# Nanobody design against a Reinekea DUF2914 domain-containing protein

The target is a DUF2914 domain-containing protein from Reinekea.

Target sequence: MKKSLAVLALALTSAFVMAEPEVSRHQFTSAVIDREPVDALTDAMNVNPIFYFTDLRGYEGTTVTHRWLFNGDAMAEVMFNVAGPRWRVYSTKRFQPEWDGEWVVEVVDEAGQVVSSDAILIQID

Starting nanobody, numbered sequentially along the chain: EVQLVESGGGLVQAGESLRLSCAASGSVSSISLYGWYRQPPGKQREGVAAISRRGLTIYAESVKGRFAISKANAKNTVYLQMNSLRPEDTAVYYCKVNRKFTAYWGQGTQVTVSS

Predicted complex (target, then binder):
């Protein structure tokens, strides 16, 4: 019967592969303007506040967290509900002079896996 | 408690070099950042250079390419190599370290660059 082959063919045409989730851009920046980072920082002298920007692809319907770490300790977590197939989010932190040093932001998916991270060396007068 | 002792300052001619040292003692195992600051005559103190525990560095724009920060972990000592010195580099230079959420400062060493 041709119906069995047609059902199989439809099942094969429904093999739309969901794109693998990706943090397509991830960076520290001195500002976010019109939902875009203005620069990409790996260090900052007397820049305050500092923003962390991510462009999330394939995370729709999940939560994603920016976890800010200082000396390995989580100092802040900012959670985002991802409501689209491409979702730009940022978090920010204002630094005290005693917080100079190396900071890390981890991008954590809903399963608790670190899917991206970046480090910045910060010096505040 | 951390104690810092700067050395290596002095009077030099423009274009010459100096090397500053900052020896840290006390509770030095958790220092996360070594930094150099300077206070020019009649001006506010400003950052010059810093080096992280992992060896990442940052420099003020005015000193990039001329100054180099380094550290000797075995001696708990940070250095500032200052090349091609200019009169505007004249300042008291301070060492600063961050340990956890506390900053410790040295007493400062004078650098004077004559033209």
């Amino acid at each position: 019967m041709k119906k069995s082959l047609a059902v199989l063919a439809l099942a094969l045409t429904s093999a739309f592969v969901m794109a693998e989730p990706e943090v397509s851009r991830h960076q520290f920046t001195s500002a976010v303007i019109d939902r875009e980072p203005v620069d990409a920082l790996t260090d900052a002298m007397n820049v305050n506040p500092i923003f962390y920007f991510t462009d999330l692809r394939g995370y729709e319907g999940t939560t994603v967290t920016h976890r800010w770490l200082f000396n390995g300790d989580a100092m802040a977590e900012v959670m985002f509900n991802v409501a689209g197939p491409r979702w730009r989010v940022y978090s920010t932190k204002r630094f005290q002079p005693e917080w100079d040093g190396e900071w890390v932001v981890e991008v954590v998916d809903e399963a608790g896996q670190v899917v991206s991270s970046d480090a910045i060396l910060i010096q505040i007068d | 408690e951390v104690q810092l002792v700067e050395s290596g300052g002095g009077l030099v001619q423009a274009g010459e070099s100096l090397r500053l040292s900052c020896a840290a003692s006390g509770s030095v195992s958790s220092i996360s950042l070594y930094g150099w600051y300077r206070q020019p005559p009649g001006k506010q103190r400003e950052g010059v250079a810093a080096i992280s525990r992992r060896g990442l560095t940052i420099y003020a724009e005015s000193v990039k390419g001329r100054f180099a920060i380094s550290k000797a972990n075995a001696k708990n000592t940070v250095y500032l190599q200052m090349n091609s010195l200019r009169p505007e580099d004249t300042a008291v230079y301070y060492c600063k370290v961050n340990r956890k959420f506390t900053a410790y400062w040295g007493q400062g060493t004078q650098v004077t660059v004559s033209s």

All structures and binding effects here were computed rather than measured, and they may be mistaken.

## CDR2 and the CDR3 phenylalanine

Round 1 made the swaps L56R/I58Y in CDR2 of the starting design. L56 had rested against the target's E102, and I58 against its D43, A44, M45 and L121. The variant came out far behind in the prediction. It could not be placed reliably on the target, so no new contacts could be read. A rigid tyrosine ring may have fitted poorly where isoleucine sat, though the two swaps were not separated.

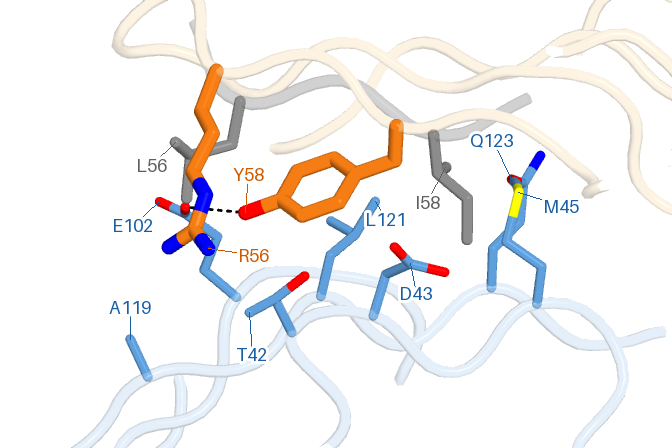
L56R/I58Y near the target's T42, D43, M45, E102 and L121, with old side chains gray, new ones orange and target residues blue. Here and below, any dashes link polar atoms that lie close in one sampled model; the discussion ignores those that don't recur across predictions.

Round 2 paired L56F, again replacing the leucine beside the target's E102, with F101K in CDR3. F101 had lain against the target's F70, M75 and W99. Predicted binding was reduced, and the binding geometry was uncertain. Putting a charge among three hydrophobic side chains is a plausible cost, but L56F may have contributed.

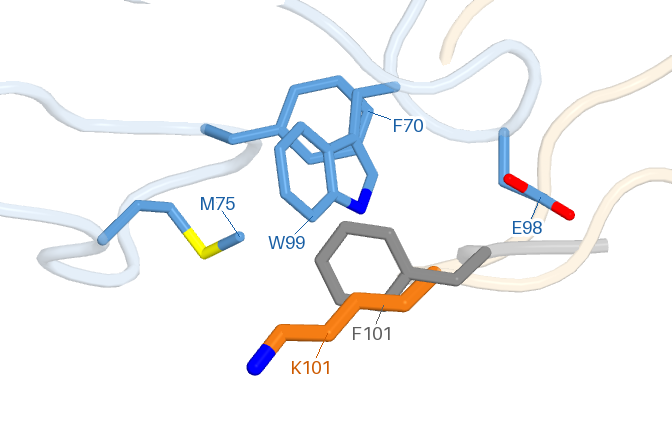
F101K beside the target's F70, M75, E98 and W99.

In round 3, S52G/F101Y removed a CDR2 hydroxyl that hydrogen-bonded to the target's E102 and added one to the ring in that hydrophobic patch. Predicted binding was essentially unchanged. G52 only grazed the surface, while Y101 kept the target's F70 and M75, lost W99 and hydrogen-bonded to D73. The retained ring probably preserved enough packing, and the serine's bond was either dispensable or compensated.

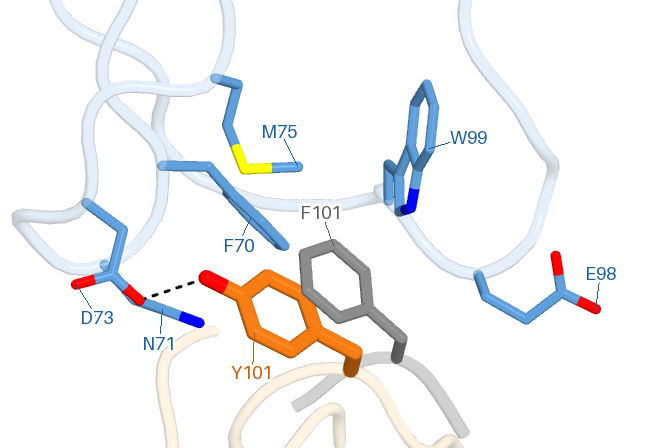
F101Y with the target's F70, D73, M75 and W99.

Round 4 combined L33H with F101V. L33, in CDR1, had covered the target's D100, G101 and L121, and F101 the patch around its F70. This design was expected to be a much weaker binder than the starting one, and it had no dependable pose. Valine is probably too short to replace the ring, although histidine could also have been a poor fit.

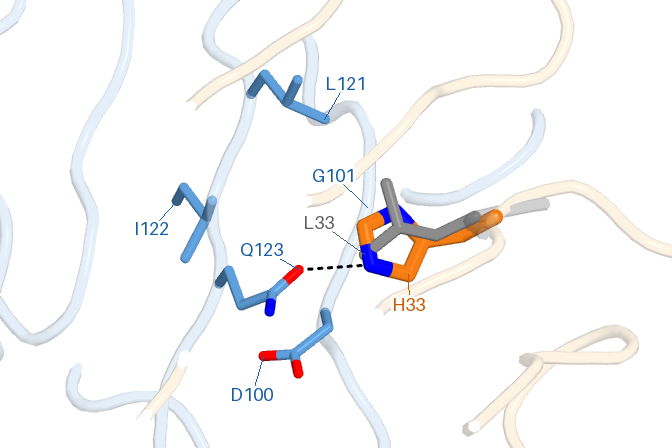
L33H next to the target's D100, G101 and L121.

## CDR2, CDR1 and the surface around the target's L121

Round 5 tested L56F/I58D, replacing the leucine on the target's E102 and the isoleucine on its D43, A44, M45 and L121. Predicted binding fell sharply, and no trustworthy complex emerged. Aspartate would bring a negative charge close to the target's D43 while removing hydrophobic cover from M45 and L121. That is a likely explanation, though L56F was not isolated.

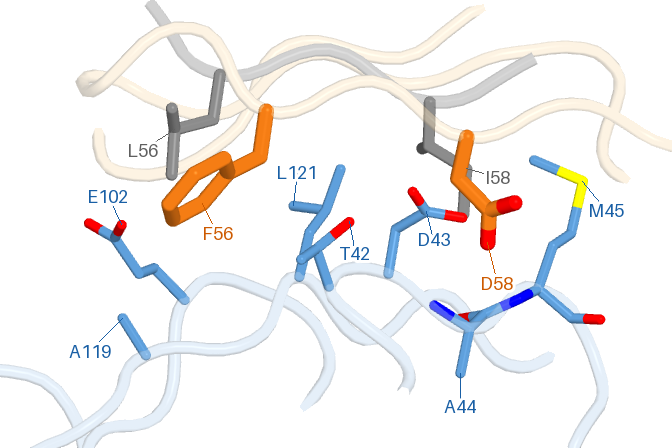
L56F/I58D among the target's D43, M45, E102 and L121.

Round 6 put the opposite charge at that site with S32N/I58K. Besides the isoleucine, it replaced a CDR1 serine that only brushed the target's F70, N71 and D100. The variant finished far behind in the prediction, without a settled pose. Because S32 made so little contact, lysine was the likelier cause, suggesting that hydrophobic packing mattered more here than pairing with the target's D43.

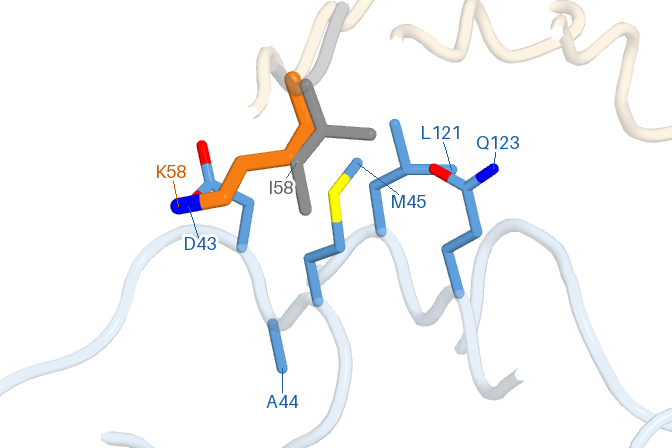
I58K facing the target's D43, A44, M45 and L121.

L33M/I58L, in round 7, exchanged both residues touching the target's L121 for other hydrophobic ones. The prediction put it level with the starting design. M33 retained the target's D100, G101 and L121, while L58 kept D43, M45 and L121 and traded A44 for Q123. Nonpolar side chains of similar size apparently did the same job.

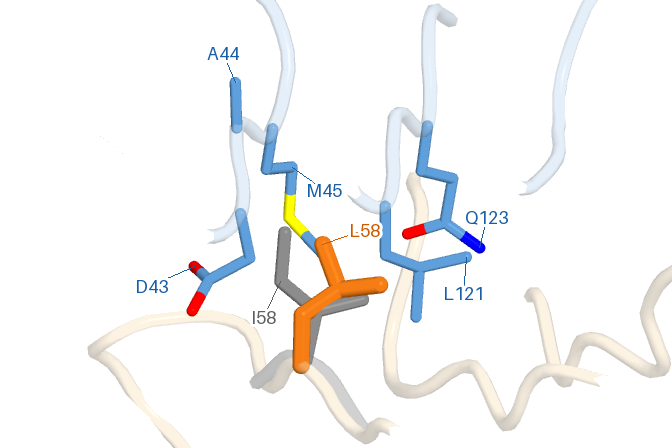
I58L with the target's D43, M45, L121 and Q123.

Round 8 made the single swap L33N, placing an amide where leucine had met the target's D100, G101 and L121. Predicted binding stayed about the same. N33 still touched the first two but not L121, and the binder's N98 lost its hydrogen bond to the target's D100 backbone. Position 33 therefore did not seem to require a hydrophobic residue.

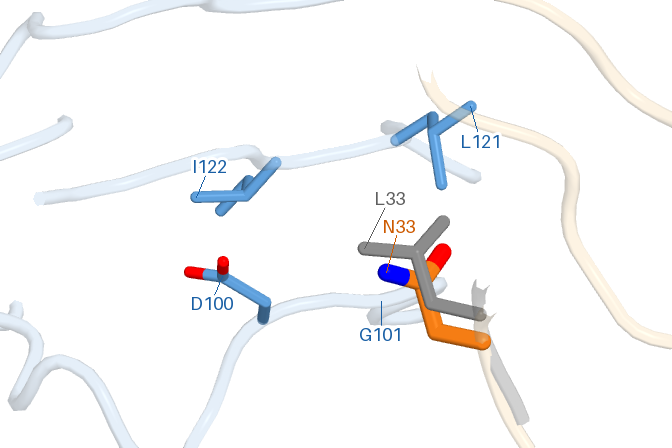
L33N beside the target's D100, G101 and L121.

Round 9 tried S52Y alone, enlarging the serine that hydrogen-bonded to the target's E102. The result was expected to be a far weaker binder, and its position on the target was unresolved. Since glycine had been tolerated here, crowding by the ring was a likelier cause than loss of the bond.

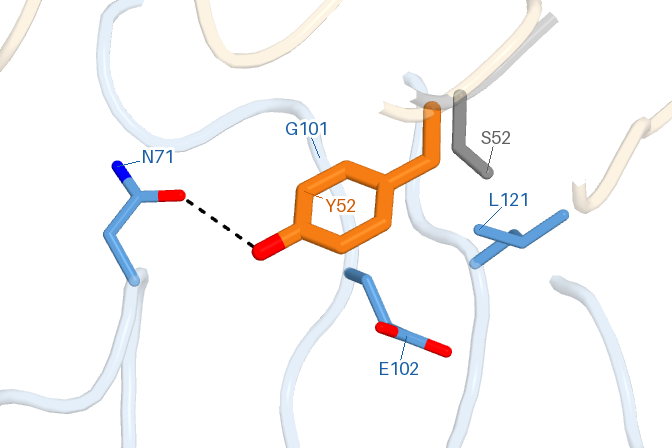
S52Y near the target's G101, E102 and L121.

## CDR3 at the target's D100, and the margins of the site

Round 10 changed two CDR3 residues with K96Y/N98H. K96 had formed a salt bridge with the target's D100, and N98 had hydrogen-bonded to that residue's backbone. The variant came out behind in the prediction and gave no reliable pose. Tyrosine cannot supply the positive charge, so the aspartate may have been left poorly compensated, but either swap could have been responsible.

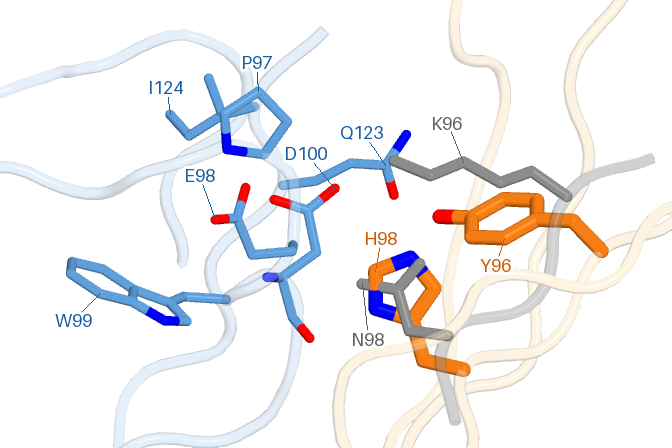
K96Y/N98H by the target's P97, E98, W99 and D100.

In round 11, S32M/Y59L altered two peripheral residues: S32 lay loosely by the target's F70, N71 and D100, and Y59 scarcely reached its M45. There was no clear change in predicted binding. M32 settled against the target's N71, L59 remained marginal, and the binder's K100 gained a salt bridge to the target's D73. Some contacts with the target's E102 and Q123 disappeared, perhaps cancelling those gains.

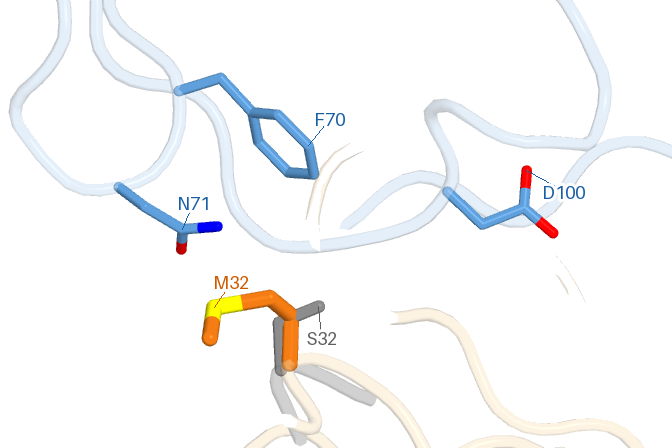
S32M with the target's F70, N71 and D100.

Round 12 introduced A50T in CDR2, where alanine had made only glancing contact with the target's L121 and Q123. Predicted binding was about even with the starting design. T50 hydrogen-bonded to the target's Q123, but L33 lost the target's L121 and the framework residue Y37 lost its contact with D125. The new bond may simply have offset the lost packing.

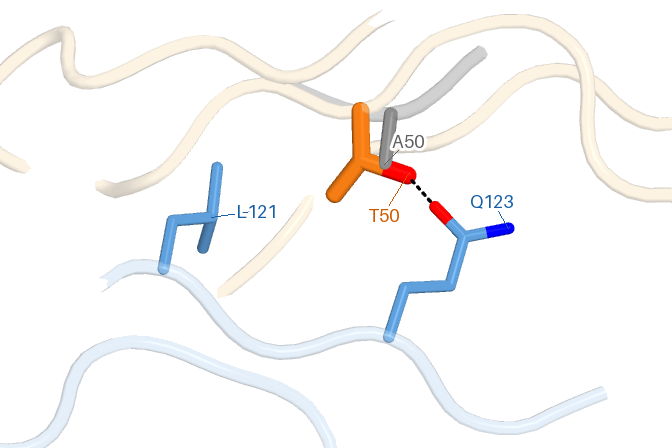
A50T beside the target's L121 and Q123.

## The target's T42–M45 stretch and P97–E102 segment

Round 13 tested I58Q, a neutral polar replacement for the isoleucine on the target's D43, A44, M45 and L121. Predicted binding was greatly reduced, with no credible pose to inspect. This single swap suggested that polarity alone, without any charge, was costly at position 58.

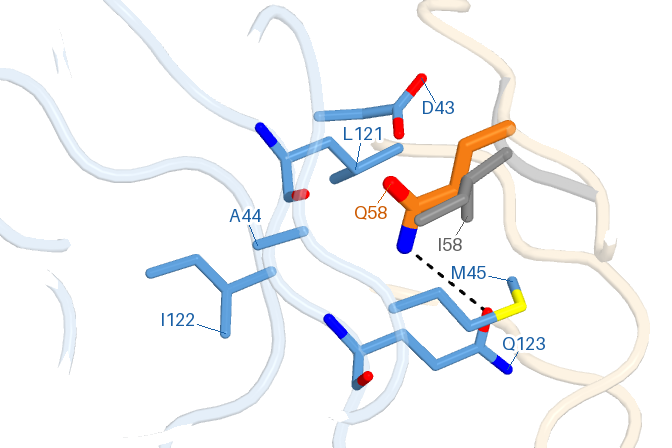
I58Q facing the target's D43, A44, M45 and L121.

Round 14 brought together L33I/L56R. The old leucines had touched the target's D100, G101 and L121, and its E102, respectively. The pair came out ahead in the prediction and became the current lead. I33 kept the target's D100 and G101, while R56 formed a salt bridge with E102, hydrogen-bonded to the T42 backbone and lay against L121. Arginine's reach and charge offered the likeliest explanation, although neither swap was tested alone. The result also pointed to I58Y as the liability in round 1.

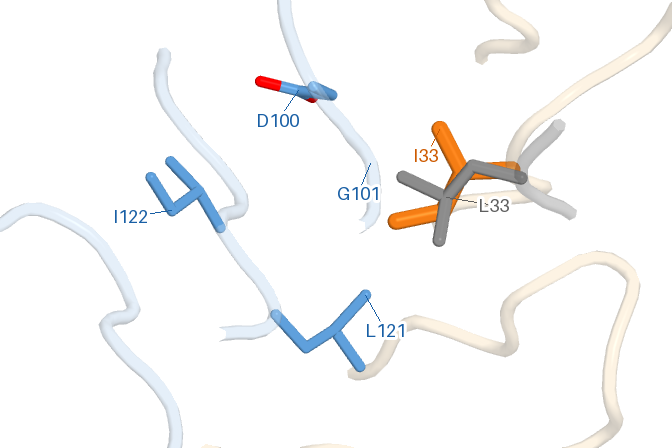
L33I beside the target's D100, G101 and L121.

Round 15 applied I33M/A50E to the current lead, in which I33 touched the target's D100 and G101 and A50 touched its Q123. The variant was expected to be a weaker binder and was set aside. M33 made the same contacts as isoleucine. E50 packed against the target's L121 and Q123 and hydrogen-bonded to the G101 backbone, but also sat close to D100. Repulsion between the two carboxylates probably outweighed the added contacts.

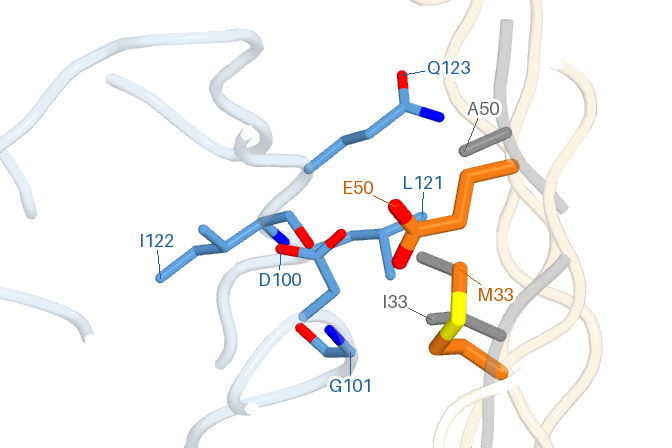
I33M/A50E with the target's D100, G101, L121 and Q123.

Round 16 made one swap, A103I, at a CDR3 alanine resting on the target's E98. Predicted binding improved, and this design took over as the current lead. I103 reached the target's P97 as well as E98, likely adding hydrophobic contact with the proline ring. Other contacts shifted too: some were lost, while the binder's S32 gained packing on the target's F70 and a hydrogen bond to its D100 backbone.

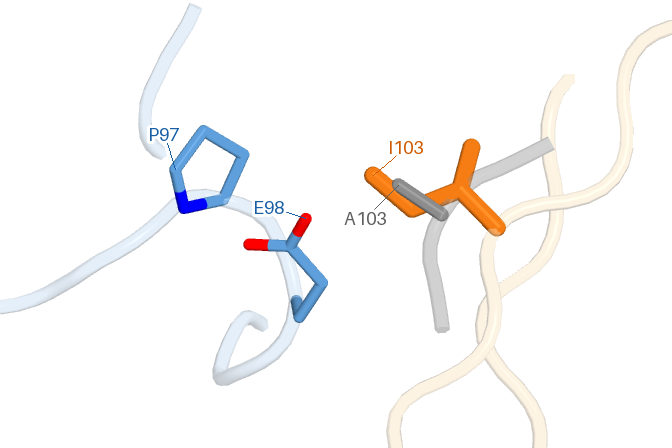
A103I against the target's P97 and E98.

## Positions 32, 101, 58 and 52

Round 17 tried S32L/F101I. Alongside those new S32 contacts, F101 had been packing against the target's F70, M75, E98 and W99. The variant fell behind the current lead in the prediction. L32 touched the target's F70 and N71 but could not make the serine's hydrogen bond, and I101 only skimmed E98 and W99. Losing the broad aromatic face probably hurt, in line with the earlier swaps at 101, though S32L may have shared the cost.

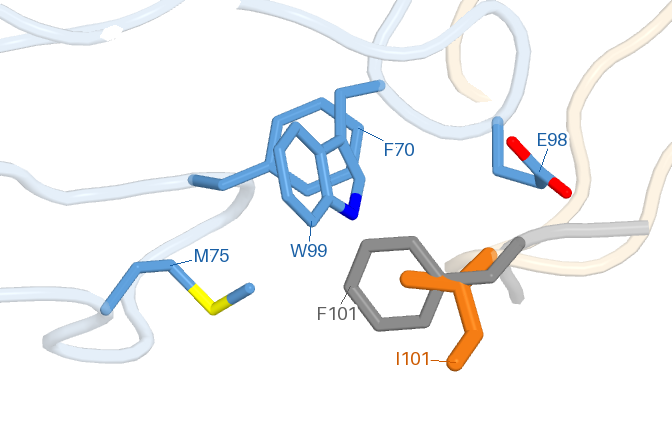
F101I near the target's F70, M75, E98 and W99.

Round 18 combined V28T, at a CDR1 position with no persistent target contact, and I58M, at the isoleucine on the target's D43, A44, M45 and L121. The design was expected to be a stronger binder and became the current lead. T28 likewise made no lasting contact, while M58 kept all four partners and added the target's I122 and Q123. Methionine's longer, flexible chain probably covered the surface better, but an indirect effect of V28T could not be excluded.

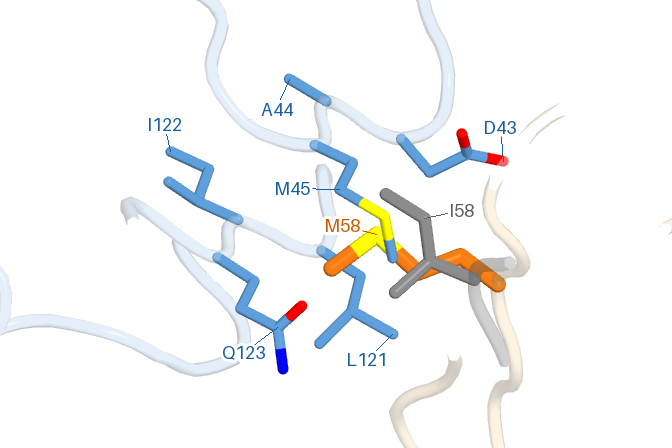
I58M with the target's D43, A44, M45, L121, I122 and Q123.

In round 19, S52P/M58F replaced that methionine and the serine that hydrogen-bonded to the target's E102 and touched its L121. Predicted binding dropped far below the current lead's. P52 lost the bond and hardly reached the target, F58 kept all of methionine's partners except A44, and S32 lost its hold on the target's F70 and D100. Proline may have distorted CDR2, or the rigid ring may have shifted the binder; the pair could not distinguish these.

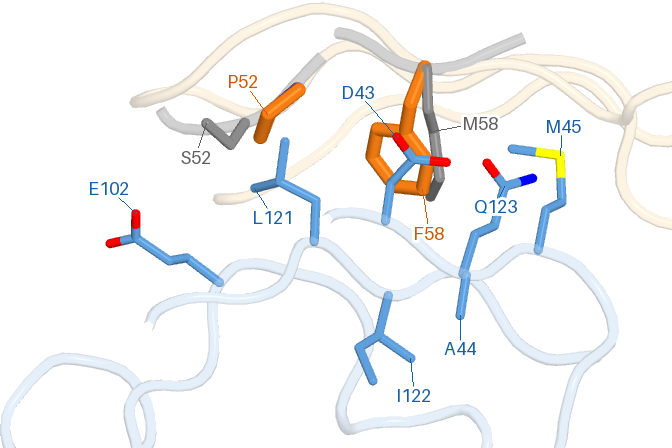
S52P/M58F among the target's D43, M45, E102, L121 and Q123.

## What the predictions favor on this target

The best design was that of round 18, carrying V28T/L33I/L56R/I58M/A103I. It came out far ahead of the starting nanobody in the prediction, with moderate confidence in its modelled interface.

Final sequence: EVQLVESGGGLVQAGESLRLSCAASGSTSSISIYGWYRQPPGKQREGVAAISRRGRTMYAESVKGRFAISKANAKNTVYLQMNSLRPEDTAVYYCKVNRKFTIYWGQGTQVTVSS

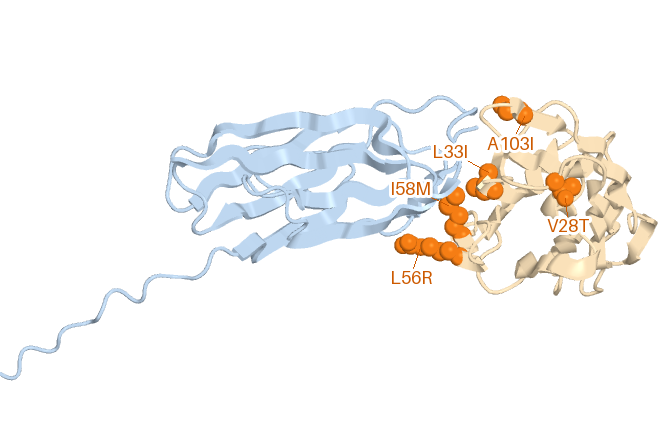
The whole final complex, with the target pale blue, the binder pale orange and the side chains that differ from the start as orange spheres.

The predictions favored two hydrophobic anchors. Binder position 58, over the target's M45 and L121, called for a nonpolar, nonaromatic chain: methionine was in the best design, and isoleucine and leucine were also accepted. Position 101, against the target's F70, M75 and W99, did best with phenylalanine or tyrosine. Isoleucine at 103 extended the CDR3 packing to the target's P97.

Around those anchors, the predictions favored positive partners for the target's acids, with R56 at E102 and K96 at D100. The binder's S32 and N98 supplied hydrogen bonds to the target's backbone, and Y37 met its Q123 and D125. Position 52 suited a small residue such as serine or glycine, while position 33 accepted leucine, isoleucine, methionine or asparagine.

The clearest things to avoid, each shown by a single swap, were a polar side chain at 58 and a bulky ring at 52. Paired swaps also argued against charges or rings at 58, nonaromatic residues at 101, proline at 52, replacing K96 and N98 together, and an acid at 50 beside the target's D100.